# Reading an antibody interface, swap by swap

The surface this antibody covers is mostly helical, with a neighbouring strand at its edge. It offers charged side chains, small polar ones and a nonpolar stretch rich in proline and leucine. It belongs to an antibiotic biosynthesis monooxygenase from Planctomycetota, and the sequence may be a single domain of that protein.

Target: MLCLTILLLAKDPADVPKIREHLALAMQKSRLESGCLRFDVYHSNTAPQRFVLVEHWASQEAIDAHRTAEAYSTIYKPLVMPLVDREGHPATLLE

Starting antibody Fv: VH: QVQLVQSGAEVKKPGASVKVSCKASGYTFTDYIMVWVRQAPGQGLEWMGDLLPQYDIAFYSENFKGRVTMTRDTSTSTVYMELSSLRSEDTAVYYCARSEYPYHSLDHWGQGTLVTVSS VL: DIQMTQSPSSLSASVGDRVTITCQASQDVENELSWYQQKPGKAPKLLIYYADKLEDGVPSRFSGSGSGQDYTLTISSLQPEDFATYYCLQIFGNPKTFGQGTKLEIK

A model of the two together, with the target as the first chain:
């Protein structure tokens, strides 16, 4: 199991509603992908421009397939990535 | 056959604006992002921005934000890049390029448009 | 911003040589890197996408490898038409950024 924690910060507060909408749709579609074990998007209650993604993938092959799938290639990449600063954390889930 | 044909070379004075066109053919225009890249003489390549024809929205490099506008006309399958408040350092060849789906690499390029800014 | 550093900036090589050009990203770009060839007075041409995938119509002597922050373009047996400038591009994040280029010249 491969775990990714992604921190996104909206560059402009005016874009937050649009980012939220796109991330919600990307989350719903990602959850249907083969090898996606968890895909949760959190919008911070205390920092309105902050979003946190928690992703669990069965394998690197599943992550690679995600990069060409609808959620990533047609939603995140073209519509979210330009509006945010991103910090990616490959991680180990603690017991 | 994918083809991107750009408007011809332009000579401008400092402070003027230039509008470069890029006409696409051989594919479904609204399905692919159009990217603008420039190259100053003897220099490397610089990303200027992306236009998403499906949504009529654009995302610009901060280096050009406030001076660049990208638009499209779906009836002619044409993208436009307008750069205002021209300076001598804006002298460059300006390229349009198609961002392919699903990997978003730049698989087809226009022939380039030389814009010369001189007093 | 993600910075892309190419090495070397220029090199001289002979027909038949094996040539390697490297691109180092300032952060992990997760294989979202492509390689382009540009000849004088011409637009760039896509060679390699997603770090290691060969574009249709590009000769098999071109190959890409790498992951994370470190990527390599290899030409296994240099041909006369391969003398050009080569660029990497990362599209993992905005702004999208090119390497500064590597000029490959005839020795």
């Amino acid at each position: 199991m491969l775990c990714l924690t992604i921190l996104l910060l909206a560059k402009d507060p005016a874009d937050v509603p649009k980012i939220r909408e796109h991330l919600a749709l990307a989350m719903q579609k990602s959850r249907l992908e083969s090898g996606c074990l968890r895909f949760d998007v959190y919008h911070s209650n205390t920092a309105p421009q902050r979003f946190v993604l928690v992703e669990h993938w069965a394998s690197q092959e599943a992550i690679d397939a995600h990069r060409t799938a609808e959620a990533y290639s047609t939603i995140y990449k073209p519509l979210v990535m330009p509006l945010v600063d991103r910090e990616g954390h490959p991680a180990t889930l603690l017991e | 056959q994918v083809q991107l044909v750009q408007s011809g070379a332009e000579v401008k004075k400092p402070g003027a604006s230039v509008k470069v066109s890029c006409k696409a053919s051989g594919y479904t225009f609204t399905d692919y992002i159009m990217v603008w890249v420039r190259q100053a003489p003897g220099q490397g390549l610089e990303w200027m921005g992306d236009l998403l024809p499906q949504y009529d929205i654009a995302f610009y490099s901060e280096n050009f934000k406030g001076r660049v506008t990208m638009t499209r006309d779906t009836s002619t399958s044409t993208v436009y890049m307008e750069l205002s408040s021209l300076r001598s350092e804006d002298t460059a060849v300006y390229y349009c390029a198609r961002s392919e789906y699903p990997y978003h690499s730049l698989d087809h390029w226009g022939q380039g448009t030389l814009v010369t800014v001189s007093s | 911003d993600i910075q892309m550093t190419q090495s070397p900036s220029s090199l001289s090589a002979s027909v038949g040589d094996r040539v390697t050009i490297t691109c180092q990203a300032s952060q992990d770009v997760e294989n979202e890197l492509s390689w382009y060839q540009q000849k004088p007075g011409k637009a760039p041409k896509l060679l390699i996408y997603y770090a290691d995938k060969l574009e249709d119509g590009v000769p098999s002597r071109f190959s890409g490898s790498g992951s994370g922050q470190d990527y390599t373009l290899t030409i296994s047996s240099l041909q006369p038409e391969d003398f050009a400038t080569y660029y990497c591009l990362q599209i993992f994040g905005n702004p999208k950024t090119f390497g500064q280029g590597t000029k490959l010249e005839i020795k």

All structures and binding effects here are model predictions, so experiments might show something different.

The prefixes H: and L: mark the antibody's heavy and light chains, and residues without a prefix belong to the target. Numbering is sequential along each chain. Each variant is compared with the parent sequence, meaning the best design so far.

## H:H104T

Is the H:H104T variant worth pursuing for binding? No, it is predicted to bind far worse.

In CDR-H3, H:H104 hydrogen-bonds to the side chain and backbone of S73 and rests against K77. Threonine is also polar, but probably too short to reach the same partners. The variant cannot be placed reliably on the target, so its contacts are unknown.

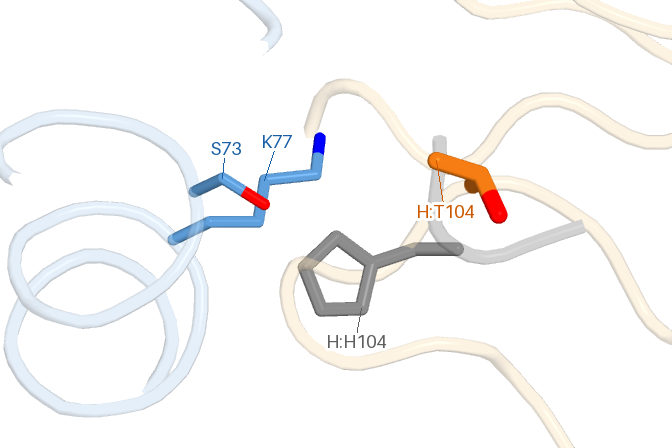
H:H104T laid onto the parent's pose near S73 and K77, with the old side chain gray, the new one orange and target residues blue. Only one of the repeated predictions is pictured each time, with dashes for its possible hydrogen bonds; some don't hold up in repeat predictions, and the text doesn't count them.

## H:Y103N

Does H:Y103N make this binder stickier to the target? No, it is modelled as much less sticky.

The ring of H:Y103, also in CDR-H3, lies against T68. With asparagine, no dependable binding arrangement emerges. A small amide may be unable to replace the broad surface that tyrosine offers the helix.

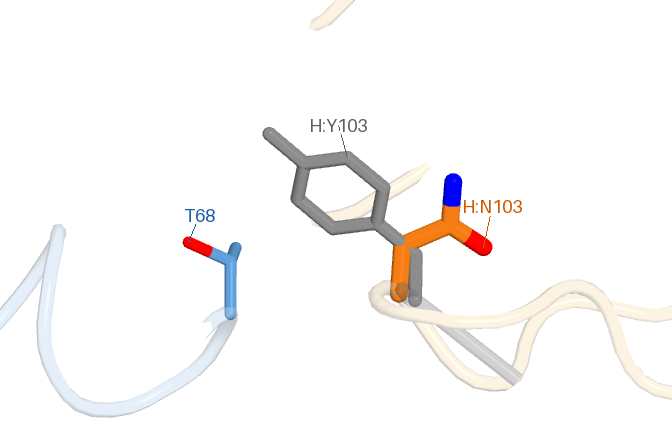
H:Y103N beside T68.

## L:E32F

Is the predicted effect of L:E32F on affinity positive, negative, or null? Strongly negative.

L:E32 in CDR-L1 forms salt bridges with R67 and K77, and both touches and hydrogen-bonds to Y72. Phenylalanine has neither the charge nor a hydrogen-bonding group, which probably leaves this basic site unsatisfied. How the variant would sit is uncertain.

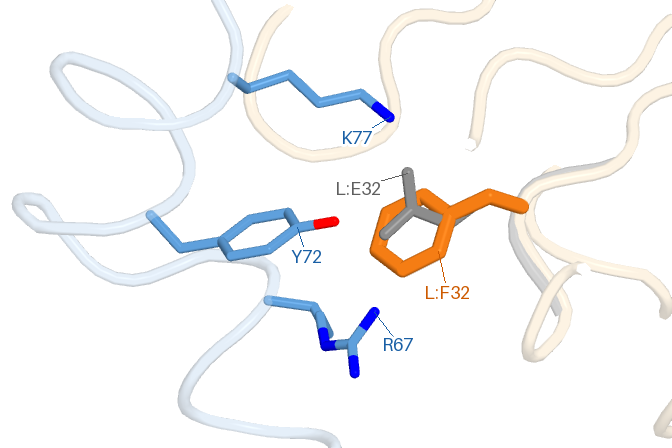
L:E32F overlaid on the parent's pose, with R67, Y72 and K77.

## L:E30Y

What's the likely effect of L:E30Y? A predicted loss in binding.

Nearby in CDR-L1, L:E30 lies against R67 and forms salt bridges with it and R86. Tyrosine keeps the packing against R67 but gives up the charge pairing, suggesting that charge is the more valuable contribution.

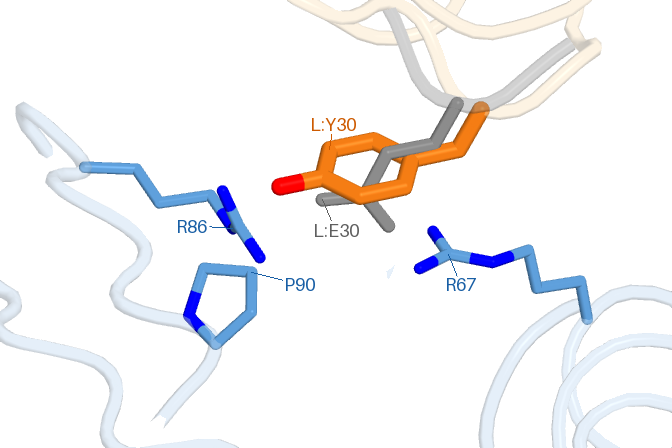
L:E30Y with R67, R86 and P90.

## H:L52Y

What is the expected affinity change for the H:L52Y variant? A large decrease.

H:L52 in CDR-H2 sits against P78. Tyrosine touches both P78 and L79, while H:H104 loses its contact with K77. The larger ring may nudge the heavy chain out of its fit, although the contacts alone do not explain so large a drop.

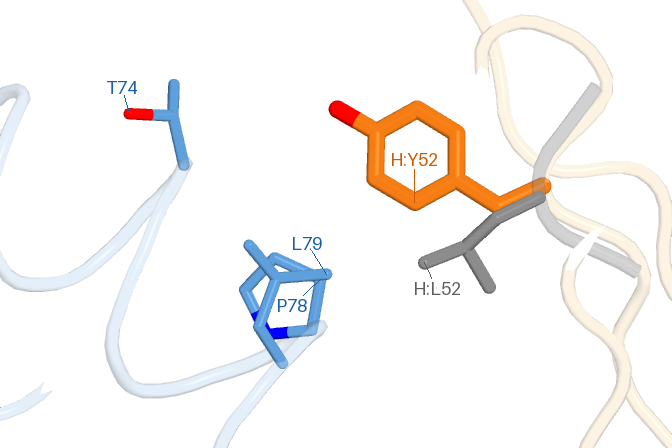
H:L52Y near T74, P78 and L79.

## H:Y55R

Would the H:Y55R variant bind the target less well than the parent sequence? Yes, it is predicted to bind less well.

H:Y55 in CDR-H2 covers L79, and arginine reaches the same residue. With the partner unchanged, the cause may be chemical: a flexible, charged side chain suits a leucine surface less well than an aromatic ring does.

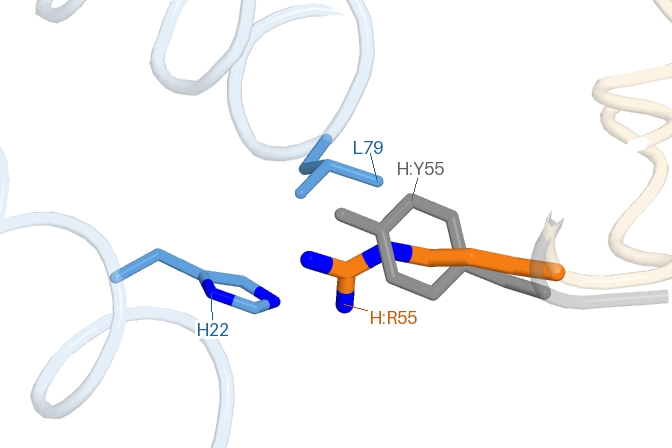
H:Y55R with H22 and L79.

## L:N94Y

Is the L:N94Y variant worth pursuing for binding? Yes, it is predicted to bind better.

L:N94 in CDR-L3 touches P82, whereas tyrosine spreads across both M81 and P82. Covering more of this nonpolar patch plausibly explains the gain. H:H104 loses its K77 contact here too, so that loss alone need not be harmful. L:N94Y joins the parent sequence.

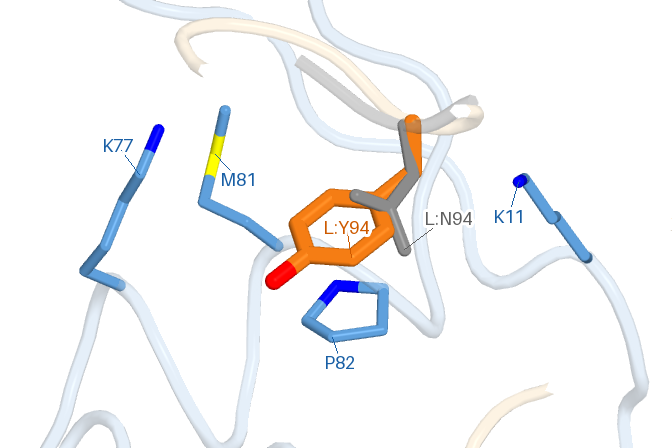
L:N94Y among K11, K77, M81 and P82.

## L:E32Y

Does L:E32Y make this binder stickier to the target? No, it is computed to be far less sticky.

Unlike phenylalanine, tyrosine at this CDR-L1 position could hydrogen-bond, yet the model again finds no trustworthy placement. Neither ring can reproduce glutamate's salt bridges to R67 and K77. Lost charge, added bulk or both could be responsible.

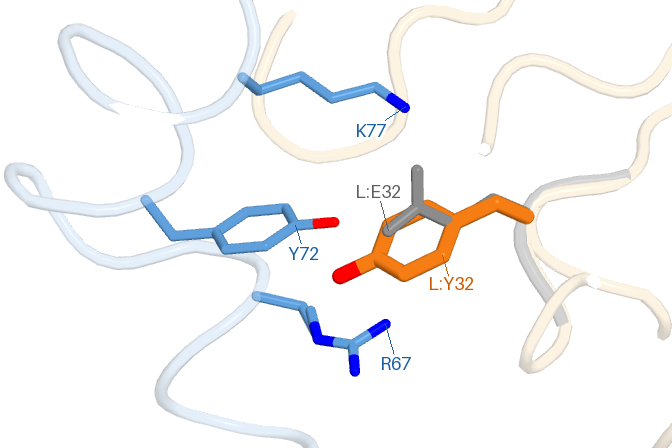
L:E32Y superimposed on the parent's pose, with R67, Y72 and K77.

## H:I57L

Is the predicted effect of H:I57L on affinity positive, negative, or null? Essentially null.

Isoleucine at this CDR-H2 position only grazes L79, and leucine does the same. Exchanging similar nonpolar side chains at the rim probably alters little, and the parent sequence keeps isoleucine.

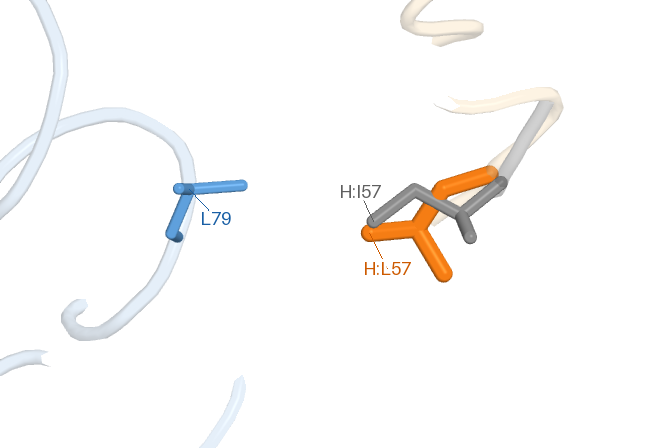
H:I57L beside L79.

## L:E30W

What's the likely effect of L:E30W? A large loss in predicted binding.

Tryptophan reaches from CDR-L1 to L4, R67 and P90, but the salt bridges to R67 and R86 disappear. As with tyrosine, aromatic packing seems a poor substitute for an acid facing arginines.

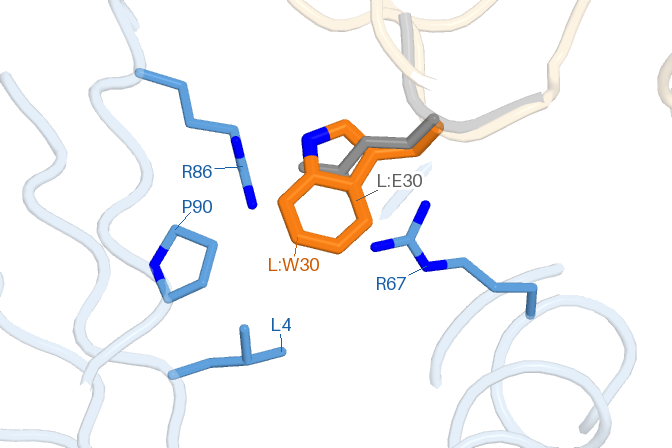
L:E30W with L4, R67, R86 and P90.

## L:I91W

What is the expected affinity change for the L:I91W variant? A steep decrease.

L:I91 in CDR-L3 hydrogen-bonds to K77 through its backbone. Tryptophan retains that bond and adds packing against K77, but hydrogen bonds to S73 from H:H104 and the H:P102 backbone are lost. The bulky ring appears to gain a local contact by disturbing CDR-H3.

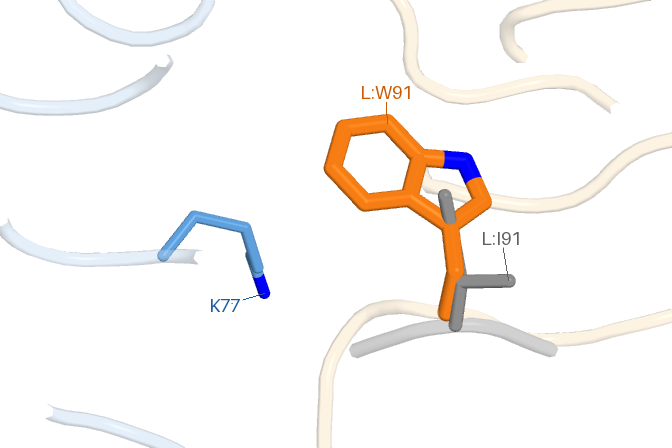
L:I91W next to K77.

## L:F92L

Would the L:F92L variant bind the target less well than the parent sequence? No, it is predicted to bind better.

In the parent sequence, L:F92 of CDR-L3 leans on R86 and makes a backbone hydrogen bond to K77. Leucine only brushes R67, Y72, K77, M81 and R86.

Elsewhere, H:H104 regains its K77 contact and L:Y50 in CDR-L2 settles against D64. L:E30 stops packing against R67 but keeps its salt bridges. The smaller side chain may let its neighbours fit better, since its own contacts do not explain the gain. L:F92L is carried forward.

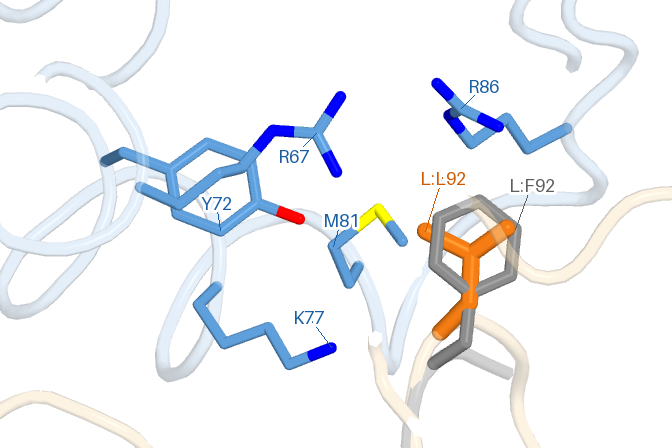
L:F92L among R67, Y72, K77, M81 and R86.

## L:N31R

Is the L:N31R variant worth pursuing for binding? Not for binding, which is predicted to stay about the same.

L:N31 in CDR-L1 makes only glancing contact with D64. Arginine could in principle pair with that acid, but it remains just as marginal and forms no salt bridge. Asparagine stays.

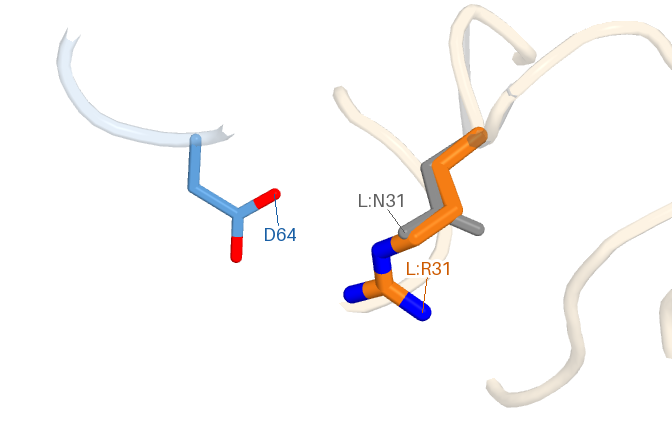
L:N31R near D64.

## L:G93F

Does L:G93F make this binder stickier to the target? No, it is modelled as about equally sticky.

L:G93 in CDR-L3 has no lasting contact with the target, while phenylalanine lies against R86. The contacts do not reveal why this brings no benefit, though losing glycine's backbone freedom might offset the packing. The swap is not kept.

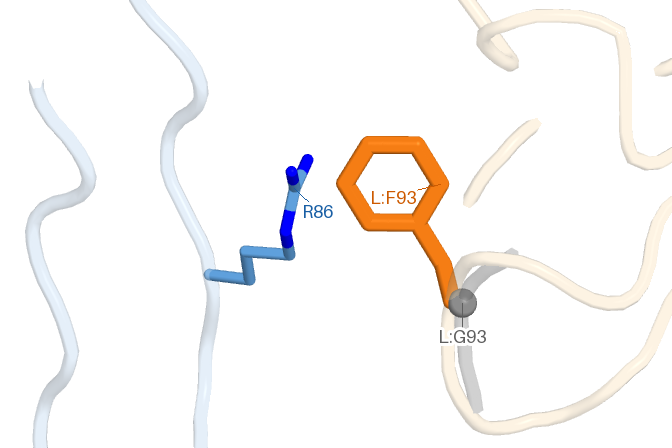
L:G93F beside R86.

## H:I57L on the updated parent sequence

Is the predicted effect of H:I57L positive, negative, or null now that the parent sequence includes L:F92L? Again, about null.

Isoleucine now has no persistent target contact, and leucine just skims L79. This edge of CDR-H2 seems indifferent to the choice, so isoleucine remains.

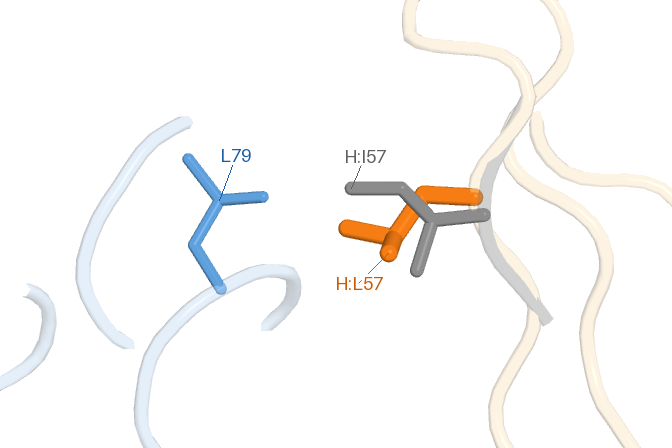
H:I57L near L79.

## The resulting design

The best design carries L:N94Y and L:F92L. It is predicted to bind far better than the starting antibody, and its interface is modelled with confidence.

Final sequence: VH: QVQLVQSGAEVKKPGASVKVSCKASGYTFTDYIMVWVRQAPGQGLEWMGDLLPQYDIAFYSENFKGRVTMTRDTSTSTVYMELSSLRSEDTAVYYCARSEYPYHSLDHWGQGTLVTVSS VL: DIQMTQSPSSLSASVGDRVTITCQASQDVENELSWYQQKPGKAPKLLIYYADKLEDGVPSRFSGSGSGQDYTLTISSLQPEDFATYYCLQILGYPKTFGQGTKLEIK

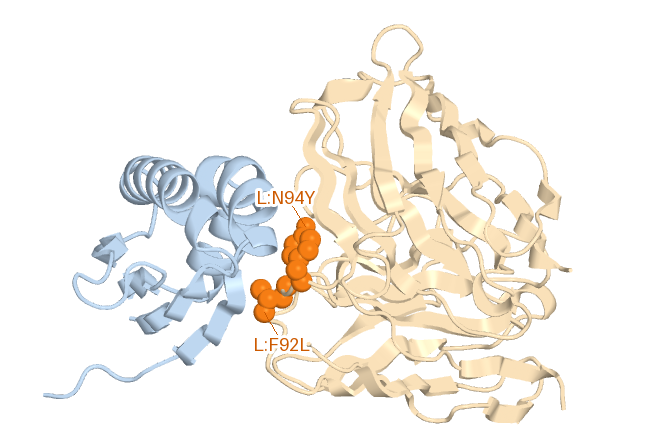
The whole final complex, with the target pale blue, the binder pale orange and side chains that differ from the start shown as orange spheres.

## What this target wants from a binder

The predictions favor acids facing the basic patch: L:E30 for R67 and R86, and L:E32 for R67 and K77. In CDR-H3, they favor histidine at H:104 to hydrogen-bond with S73 and tyrosine at H:103 to cover T68.

Along the nonpolar stretch, they favor a compact leucine at H:52 against P78, and tyrosines at H:55 over L79 and at L:94 over M81 and P82. In CDR-L3, moderate aliphatic side chains fare better than rings at L:91 and L:92. H:F59, H:Y101, H:P102 and L:Y50 also support the modelled interface, but no swap tests them.

The predictions argue against replacing the acids with aromatics, shrinking H:Y103 or H:H104, enlarging H:L52 or L:I91, and presenting arginine to L79. Extra contact is not enough in itself, especially when it costs salt bridges or hydrogen bonds.